The target was an HPt domain-containing protein from Saccharospirillum, possibly represented here by a single domain. Its binding site was a mostly helical surface where leucines lay among acidic and polar residues.

Target sequence: MSEQNPEPSDHLDEATLNELEALLEDDFVDLVETFLKDAQVRYDELAQTVKSTVAEDIRRAAHSFKGSSLNVGATRLAALCRELEDHAREGRIVYAKELLENIHHEMTVVDTLFRQRYL

Starting binder, a 119-residue nanobody: EVQLVESGGGLVQPGGSLTLSCAASGFPVSTFAMAWYRQAPGKKRELVAGIFPNGGTRYMDSVKGRFTISRDNAKNSVYLQMNSLRAEDTAVYYCATAALIGGEWKAVWGQGTLVTVSS

Folding the sequences together gives this model.
Amino acid sequence: MSEQNPEPSDHLDEATLNELEALLEDDFVDLVETFLKDAQVRYDELAQTVKSTVAEDIRRAAHSFKGSSLNVGATRLAALCRELEDHAREGRIVYAKELLENIHHEMTVVDTLFRQRYL
Amino acid sequence: EVQLVESGGGLVQPGGSLTLSCAASGFPVSTFAMAWYRQAPGKKRELVAGIFPNGGTRYMDSVKGRFTISRDNAKNSVYLQMNSLRAEDTAVYYCATAALIGGEWKAVWGQGTLVTVSS
Repeated sequence: MSEQNPEPSDHLDEATLNELEALLEDDFVDLVETFLKDAQVRYDELAQTVKSTVAEDIRRAAHSFKGSSLNVGATRLAALCRELEDHAREGRIVYAKELLENIHHEMTVVDTLFRQRYL
Repeated sequence: EVQLVESGGGLVQPGGSLTLSCAASGFPVSTFAMAWYRQAPGKKRELVAGIFPNGGTRYMDSVKGRFTISRDNAKNSVYLQMNSLRAEDTAVYYCATAALIGGEWKAVWGQGTLVTVSS
């Protein structure tokens, strides 16, 4: 049975992270910790908006989570949030549950990678 | 090639305001994270504020609500608006970004601008 760790470059923008590490020095760990705490809060908010089925609330929450993910180079997570944002912007919420599940999975991958590499 | 030039420092009374400017050359300020640092005599240089490419910001706790970092892409400049200044804000303020130098990401600093808060 073949087992393979997720490739970090498939989930994270290595150049962005290297830039931030060089720029922020000792404060970089604090950025990572803050992001992981905030990510859980943002996911919980997003999940509530999906449950509410109010497209504009979903769009706003997805947009916000996308932005915070981009700040730390979590580009796959950001792409999933963008996809949900785009669907919600057009009033298409039928895919929201599936995208939310994908966002949650990707969030846990990012959490694992960040903890292994920086924490 | 990458160059940062700070300006706007000076002598100001407690409670006063001051705007620092950082003119960048060699790169668009919109493409990299930018930061303001400060160093008071006898102390370690500390991160004051940062701005991400997508416009997100972060601040050290002691300046939250008093300082605002911003960016003007047309002037290729970053600013630090400092309000409600206190004696402990006295320091040399540095603008910084990360650049790839010799295959390694490293911080690039401006020359610094002195802010003195004194009555």

Residues are numbered sequentially along each chain, not by an antibody scheme. All structures and binding outcomes were predicted, and none was measured. Each variant was made from the best design so far, called the reference, and its replacements were carried forward only if it improved on that design.

## Variant 1: F32K

Phe32 in CDR1 rested against target Glu19. With F32K in place, predicted binding rose. Lys32 formed a salt bridge with that glutamate, probably suiting its charge better than the ring had, and binder Ala98 gained contact with target Leu23. This variant became the reference.

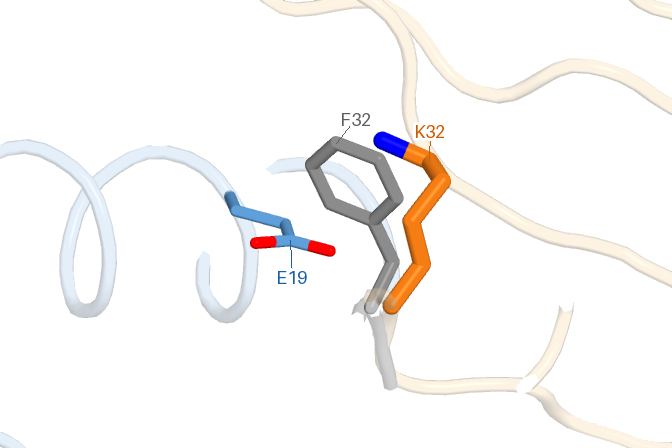
F32K beside target Glu19, with the old side chain gray, the new one orange and the target's residues blue. In every panel, a dashed line is a polar contact in that particular model; the discussion ignores those that don't recur across predictions.

## Variant 2: A35K

Ala35 in CDR1 lay against target Leu23. Applied to this binder, A35K was predicted to be highly detrimental. No reliable binding arrangement emerged, perhaps because a long, charged side chain could not fit against the leucine.

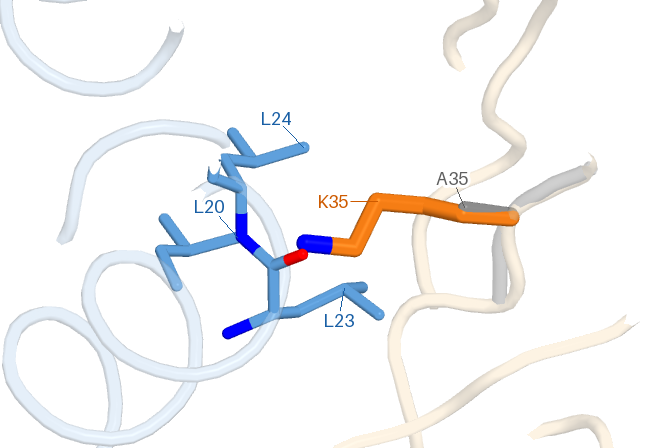
A35K laid onto the reference pose, with target Leu20, Leu23 and Leu24.

## Variant 3: A33V

Ala33 in CDR1 made a backbone hydrogen bond to target Glu19. When A33V was made, the binder was expected to bind about equally well. Val33 packed against target Leu20 and Leu23, but binder Lys32 lost its salt bridge, possibly cancelling the gain.

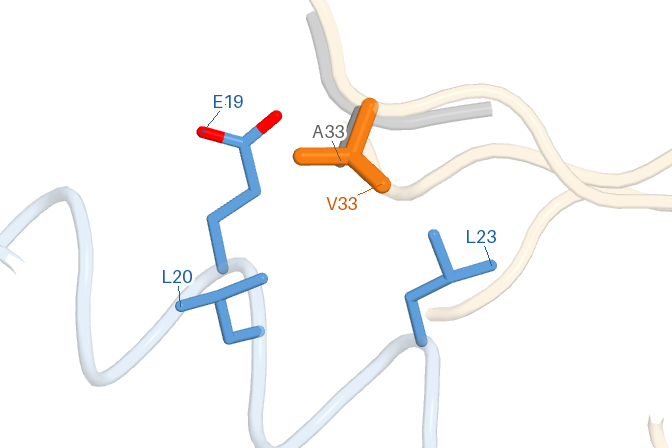
A33V with target Glu19, Leu20 and Leu23.

## Variant 4: A107G

Ala107 in CDR3 grazed target Ala22 and Glu25. Given A107G, the binder was predicted to bind much as before. Glycine kept only the faint contact with target Ala22, suggesting that the methyl group had contributed little.

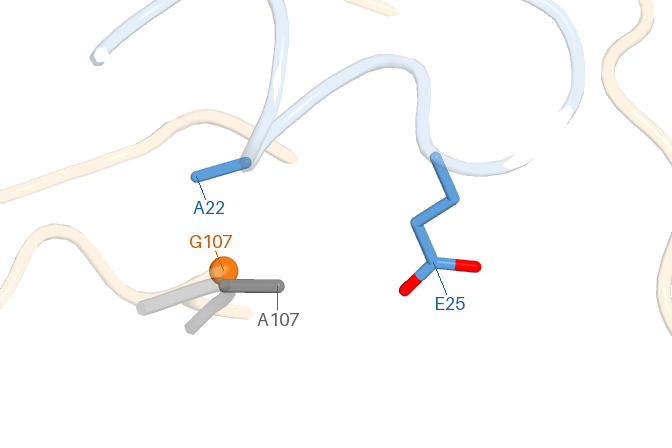
A107G with target Ala22 and Glu25.

## Variant 5: W105Q

Trp105 in CDR3 leaned on target Asn18 and Glu19. With W105Q in place, computed binding stayed about level. Glutamine retained both contacts, although binder Ala98 lost its packing against target Leu23. These polar partners apparently needed no aromatic ring.

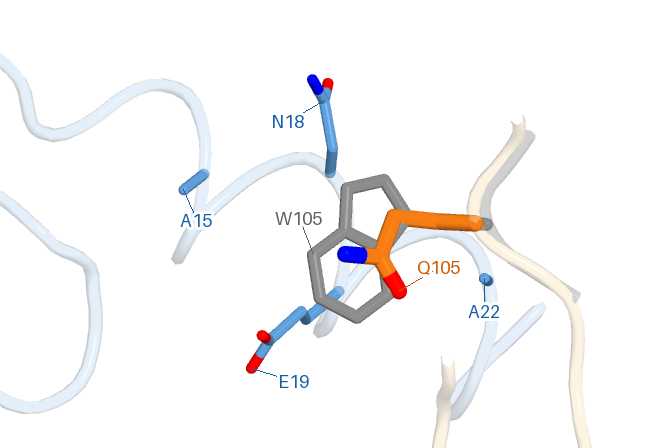
W105Q with target Ala15, Asn18, Glu19 and Ala22.

## Variant 6: A33T/A96P

Binder Ala33 had its backbone hydrogen bond to target Glu19, while Ala96 in CDR3 scarcely reached target Leu23. A33T/A96P was predicted to benefit binding. Thr33 kept the bond and packed against target Leu20 and Leu23, and Pro96 also settled against the latter. Fuller coverage of the leucines probably helped, though neither replacement could be credited alone. Both entered the reference.

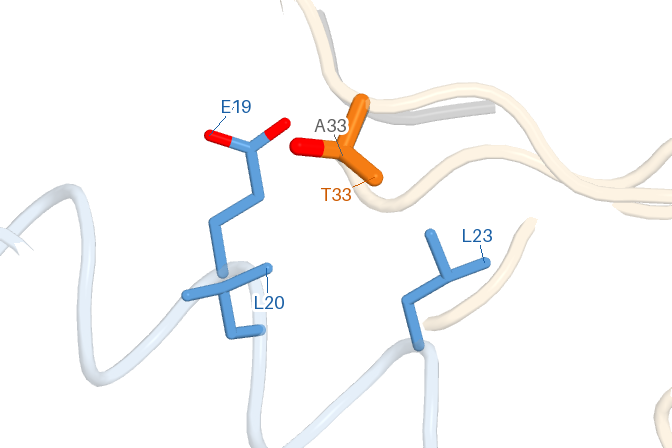
A33T with target Glu19, Leu20 and Leu23.

## Variant 7: R58S

Arg58 in CDR2, initially salt-bridged to target Asp30, now lay against target Leu31. When R58S was made, the binder was expected to bind about as well. Serine found no steady partner, and binder Phe52 lost contact with target Leu20, so both lost contacts seemed dispensable.

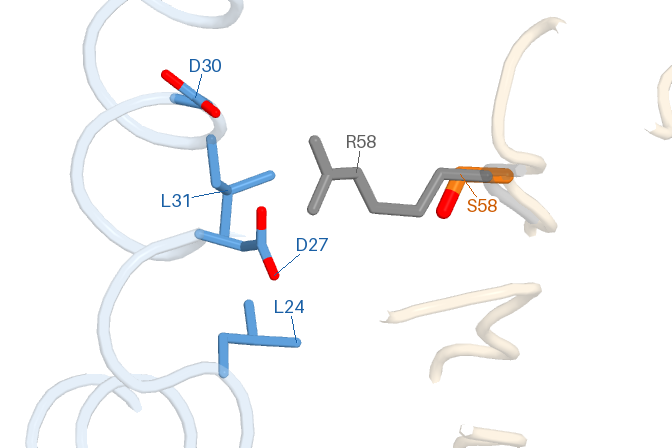
R58S with target Leu24, Asp27, Asp30 and Leu31.

## Variant 8: A98K/A107I

In CDR3, Ala98 packed against target Glu19 and Ala107 brushed target Ala22. Given A98K/A107I, the binder was predicted to bind far worse. The complex could not be modelled with confidence. Added bulk may have crowded the target helix, but the two effects were not separated.

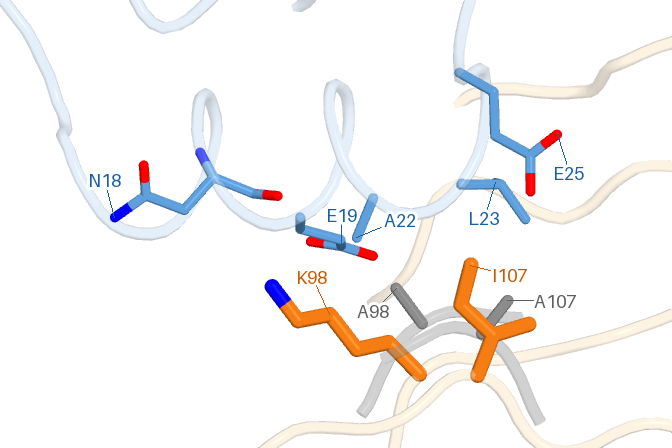
A98K/A107I laid onto the reference pose, with target Asn18, Glu19, Ala22, Leu23 and Glu25.

## Variant 9: F52Q

Phe52 in CDR2 contacted target Leu20, Leu31 and Asn71. With F52Q in place, predicted binding fell sharply. The binder had no dependable placement, probably because a polar amide could not stand in for the ring against the leucines.

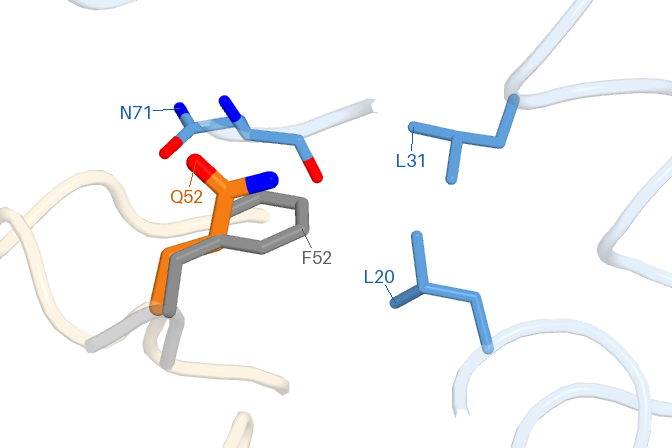
F52Q laid onto the reference pose, with target Leu20, Leu31 and Asn71.

## Variant 10: N54L

Asn54 in CDR2 hydrogen-bonded to target Asn71 and the backbone of target Gly67. N54L was predicted to be roughly neutral for binding. Leucine packed against target Leu70 instead, perhaps compensating for the lost bonds. A salt bridge between binder Arg45 and target Glu25 also disappeared.

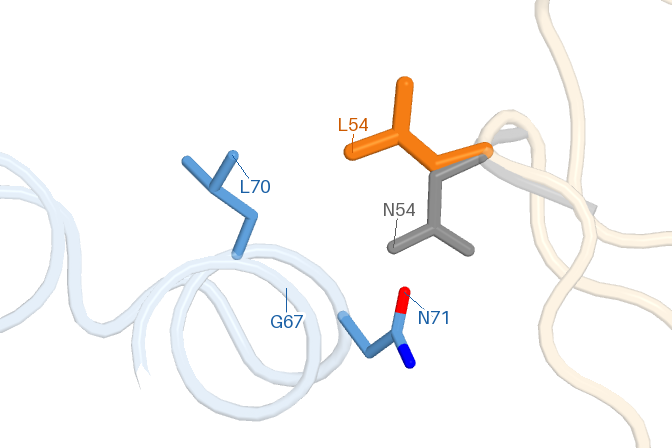
N54L with target Gly67, Leu70 and Asn71.

## Variant 11: F52Y

Binder Phe52 sat against target Leu20, Leu31 and Asn71. When F52Y was made, the binder was expected to bind worse. Tyrosine kept only the asparagine contact. As with glutamine, added polarity seemed ill suited to the leucines, though the retained ring may have limited the damage.

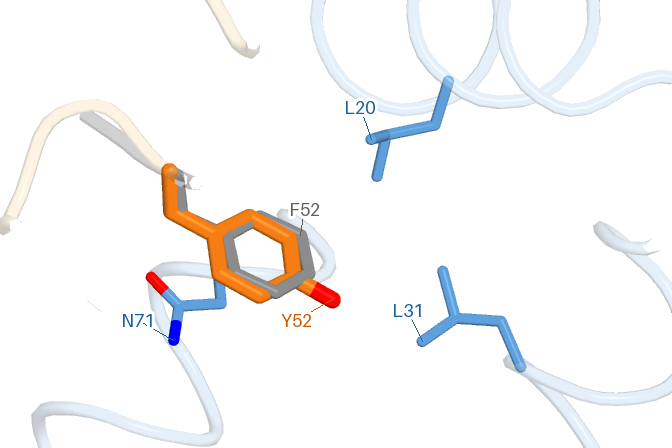
F52Y with target Leu20, Leu31 and Asn71.

## Variant 12: R58F

Binder Arg58 rested on target Leu31. Given R58F, the binder was predicted to bind better. Phe58 packed against target Leu24, while binder Arg45 lost its salt bridge to target Glu25. Since serine had been neutral here, the gain probably came from new hydrophobic packing rather than removal of charge. R58F joined the reference.

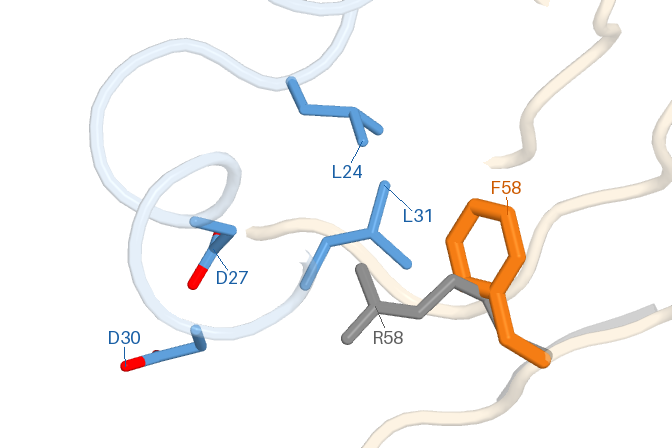
R58F with target Leu24, Asp27, Asp30 and Leu31.

## Variant 13: W105R/A107W

Binder Trp105 contacted target Asn18 and Glu19, and binder Ala107 just reached target Ala22. With W105R/A107W in place, predicted binding fell steeply. No credible complex emerged. Bulk at position 107 was a possible cause, as in variant 8, but the arginine could not be excluded.

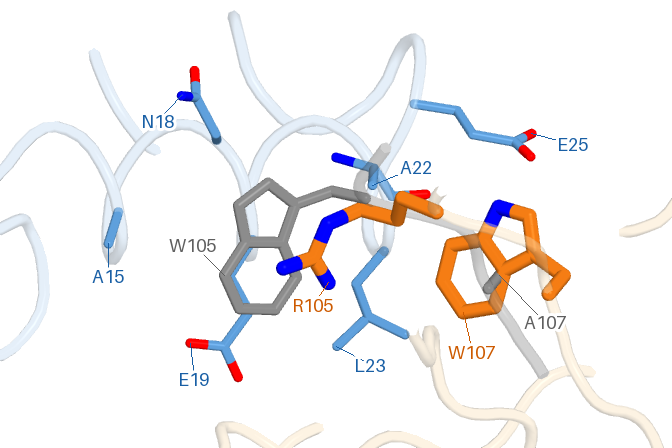
W105R/A107W laid onto the reference pose, with target Ala15, Asn18, Glu19, Ala22, Leu23 and Glu25.

## Variant 14: T33V/N54H

Binder Thr33 engaged target Glu19, Leu20 and Leu23, while binder Asn54 hydrogen-bonded to target Gly67 and Asn71. T33V/N54H was predicted to be detrimental. Val33 preserved the threonine's contacts. His54 lost the bond to target Gly67 but met target Leu70, and both it and binder Gly55 made backbone hydrogen bonds to target Asn71. These contacts did not clearly explain the decline or assign it to either replacement.

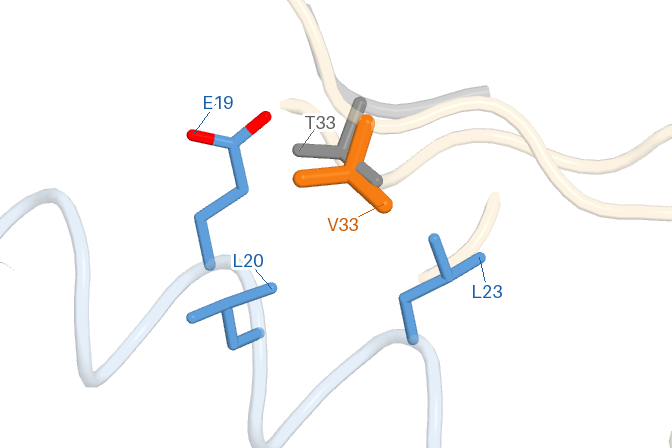
T33V with target Glu19, Leu20 and Leu23.

## Variant 15: T97I

Thr97 in CDR3 only skimmed target Leu23. When T97I was made, the binder was expected to bind about equally well. Isoleucine remained just as peripheral, which may explain the tolerance. Binder Ala98 gained packing against target Ala22 and Leu23 without evident benefit.

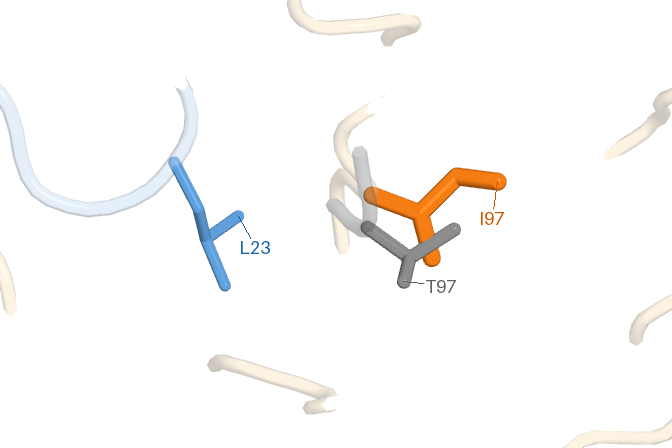
T97I with target Leu23.

## Variant 16: W105S

Binder Trp105 lay across target Asn18 and Glu19. Given W105S, the binder was predicted to bind much as before. Serine kept both contacts, again suggesting that a large ring was unnecessary, although binder Thr33 lost its backbone bond to target Glu19.

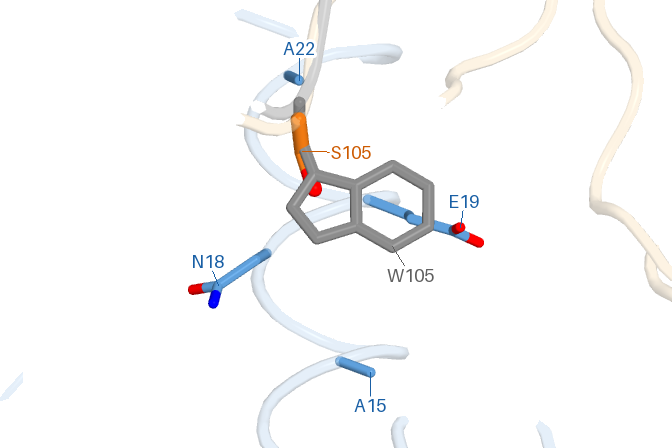
W105S with target Ala15, Asn18, Glu19 and Ala22.

## Variant 17: A35D

Binder Ala35 abutted target Leu23. With A35D in place, computed binding fell greatly. Aspartate still touched that leucine, but the pose shifted, and binder Thr33, Phe52 and Phe58 lost their interactions with target Glu19, Leu31 and Leu24, respectively. Burying a charge here was probably costly, as with lysine.

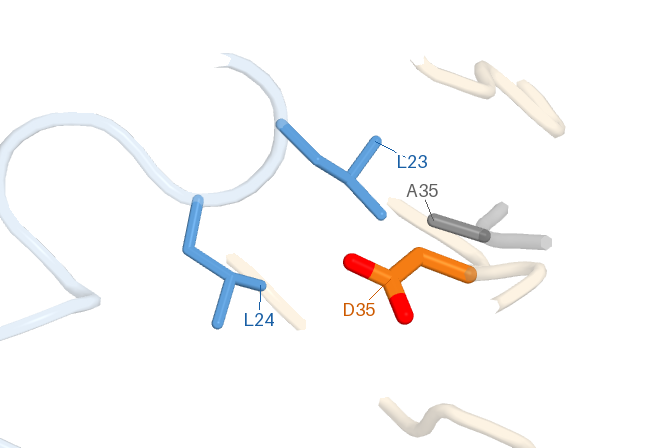
A35D with target Leu23 and Leu24.

## Variant 18: P96Y

Binder Pro96 packed against target Leu23. P96Y was predicted to be severely detrimental. Tyrosine kept that contact and hydrogen-bonded to target Glu25, while binder Ala98 exchanged target Glu19 for target Ala22 and Leu23. The contacts did not account for so large a loss, though the bulky ring may have strained the base of CDR3.

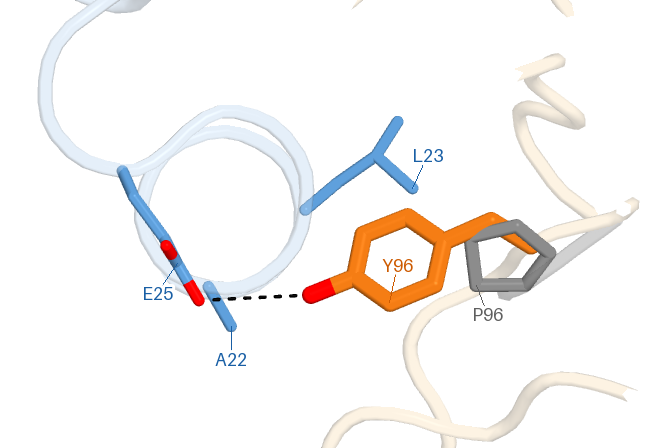
P96Y with target Ala22, Leu23 and Glu25.

## Variant 19: A35L

Binder Ala35 again began against target Leu23. When A35L was made, the binder was expected to bind worse. Leu35 reached target Leu23 and Leu24, but binder Phe58 lost the latter. Binder Tyr37 switched its hydrogen bond from the target's Leu23 backbone to its Asp27, and binder Thr33 lost its bond to target Glu19. Even uncharged bulk apparently displaced its neighbours.

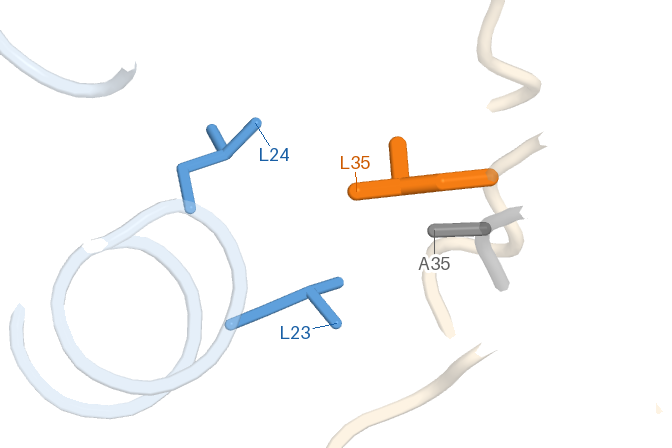
A35L with target Leu23 and Leu24.

## The final design

Variant 12, carrying F32K/A33T/R58F/A96P, was the best overall and was predicted to bind far better than the start, with a confidently modelled interface.

Final sequence: EVQLVESGGGLVQPGGSLTLSCAASGFPVSTKTMAWYRQAPGKKRELVAGIFPNGGTFYMDSVKGRFTISRDNAKNSVYLQMNSLRAEDTAVYYCPTAALIGGEWKAVWGQGTLVTVSS

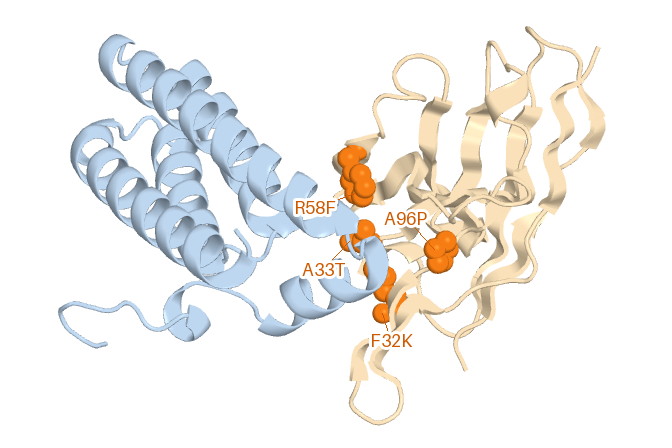
The final complex, with the target pale blue, the binder pale orange and the side chains that differ from the start as orange spheres.

The predictions favored close, largely nonpolar coverage of the target's leucines. Binder Thr33, Ala35 and Pro96 surrounded target Leu23 with compact side chains, while binder Phe52 and Phe58 covered target Leu31 and Leu24, respectively. In the framework, which was never varied, Tyr37 bonded to the backbone of target Leu23, Lys44 paired with target Asp26, and Leu47 met target Leu24 and Asp27.

Elsewhere on the binder, lysine was preferred to phenylalanine at position 32, although its salt bridge was not among the final contacts. Position 54 accepted asparagine's hydrogen bonds or leucine's packing, and position 105 accepted smaller polar residues. The predictions argued against charge or bulk at 35, added polarity at 52 and tyrosine at 96. Less certainly, since larger residues were tried there only in pairs, they favored keeping 98 and 107 small.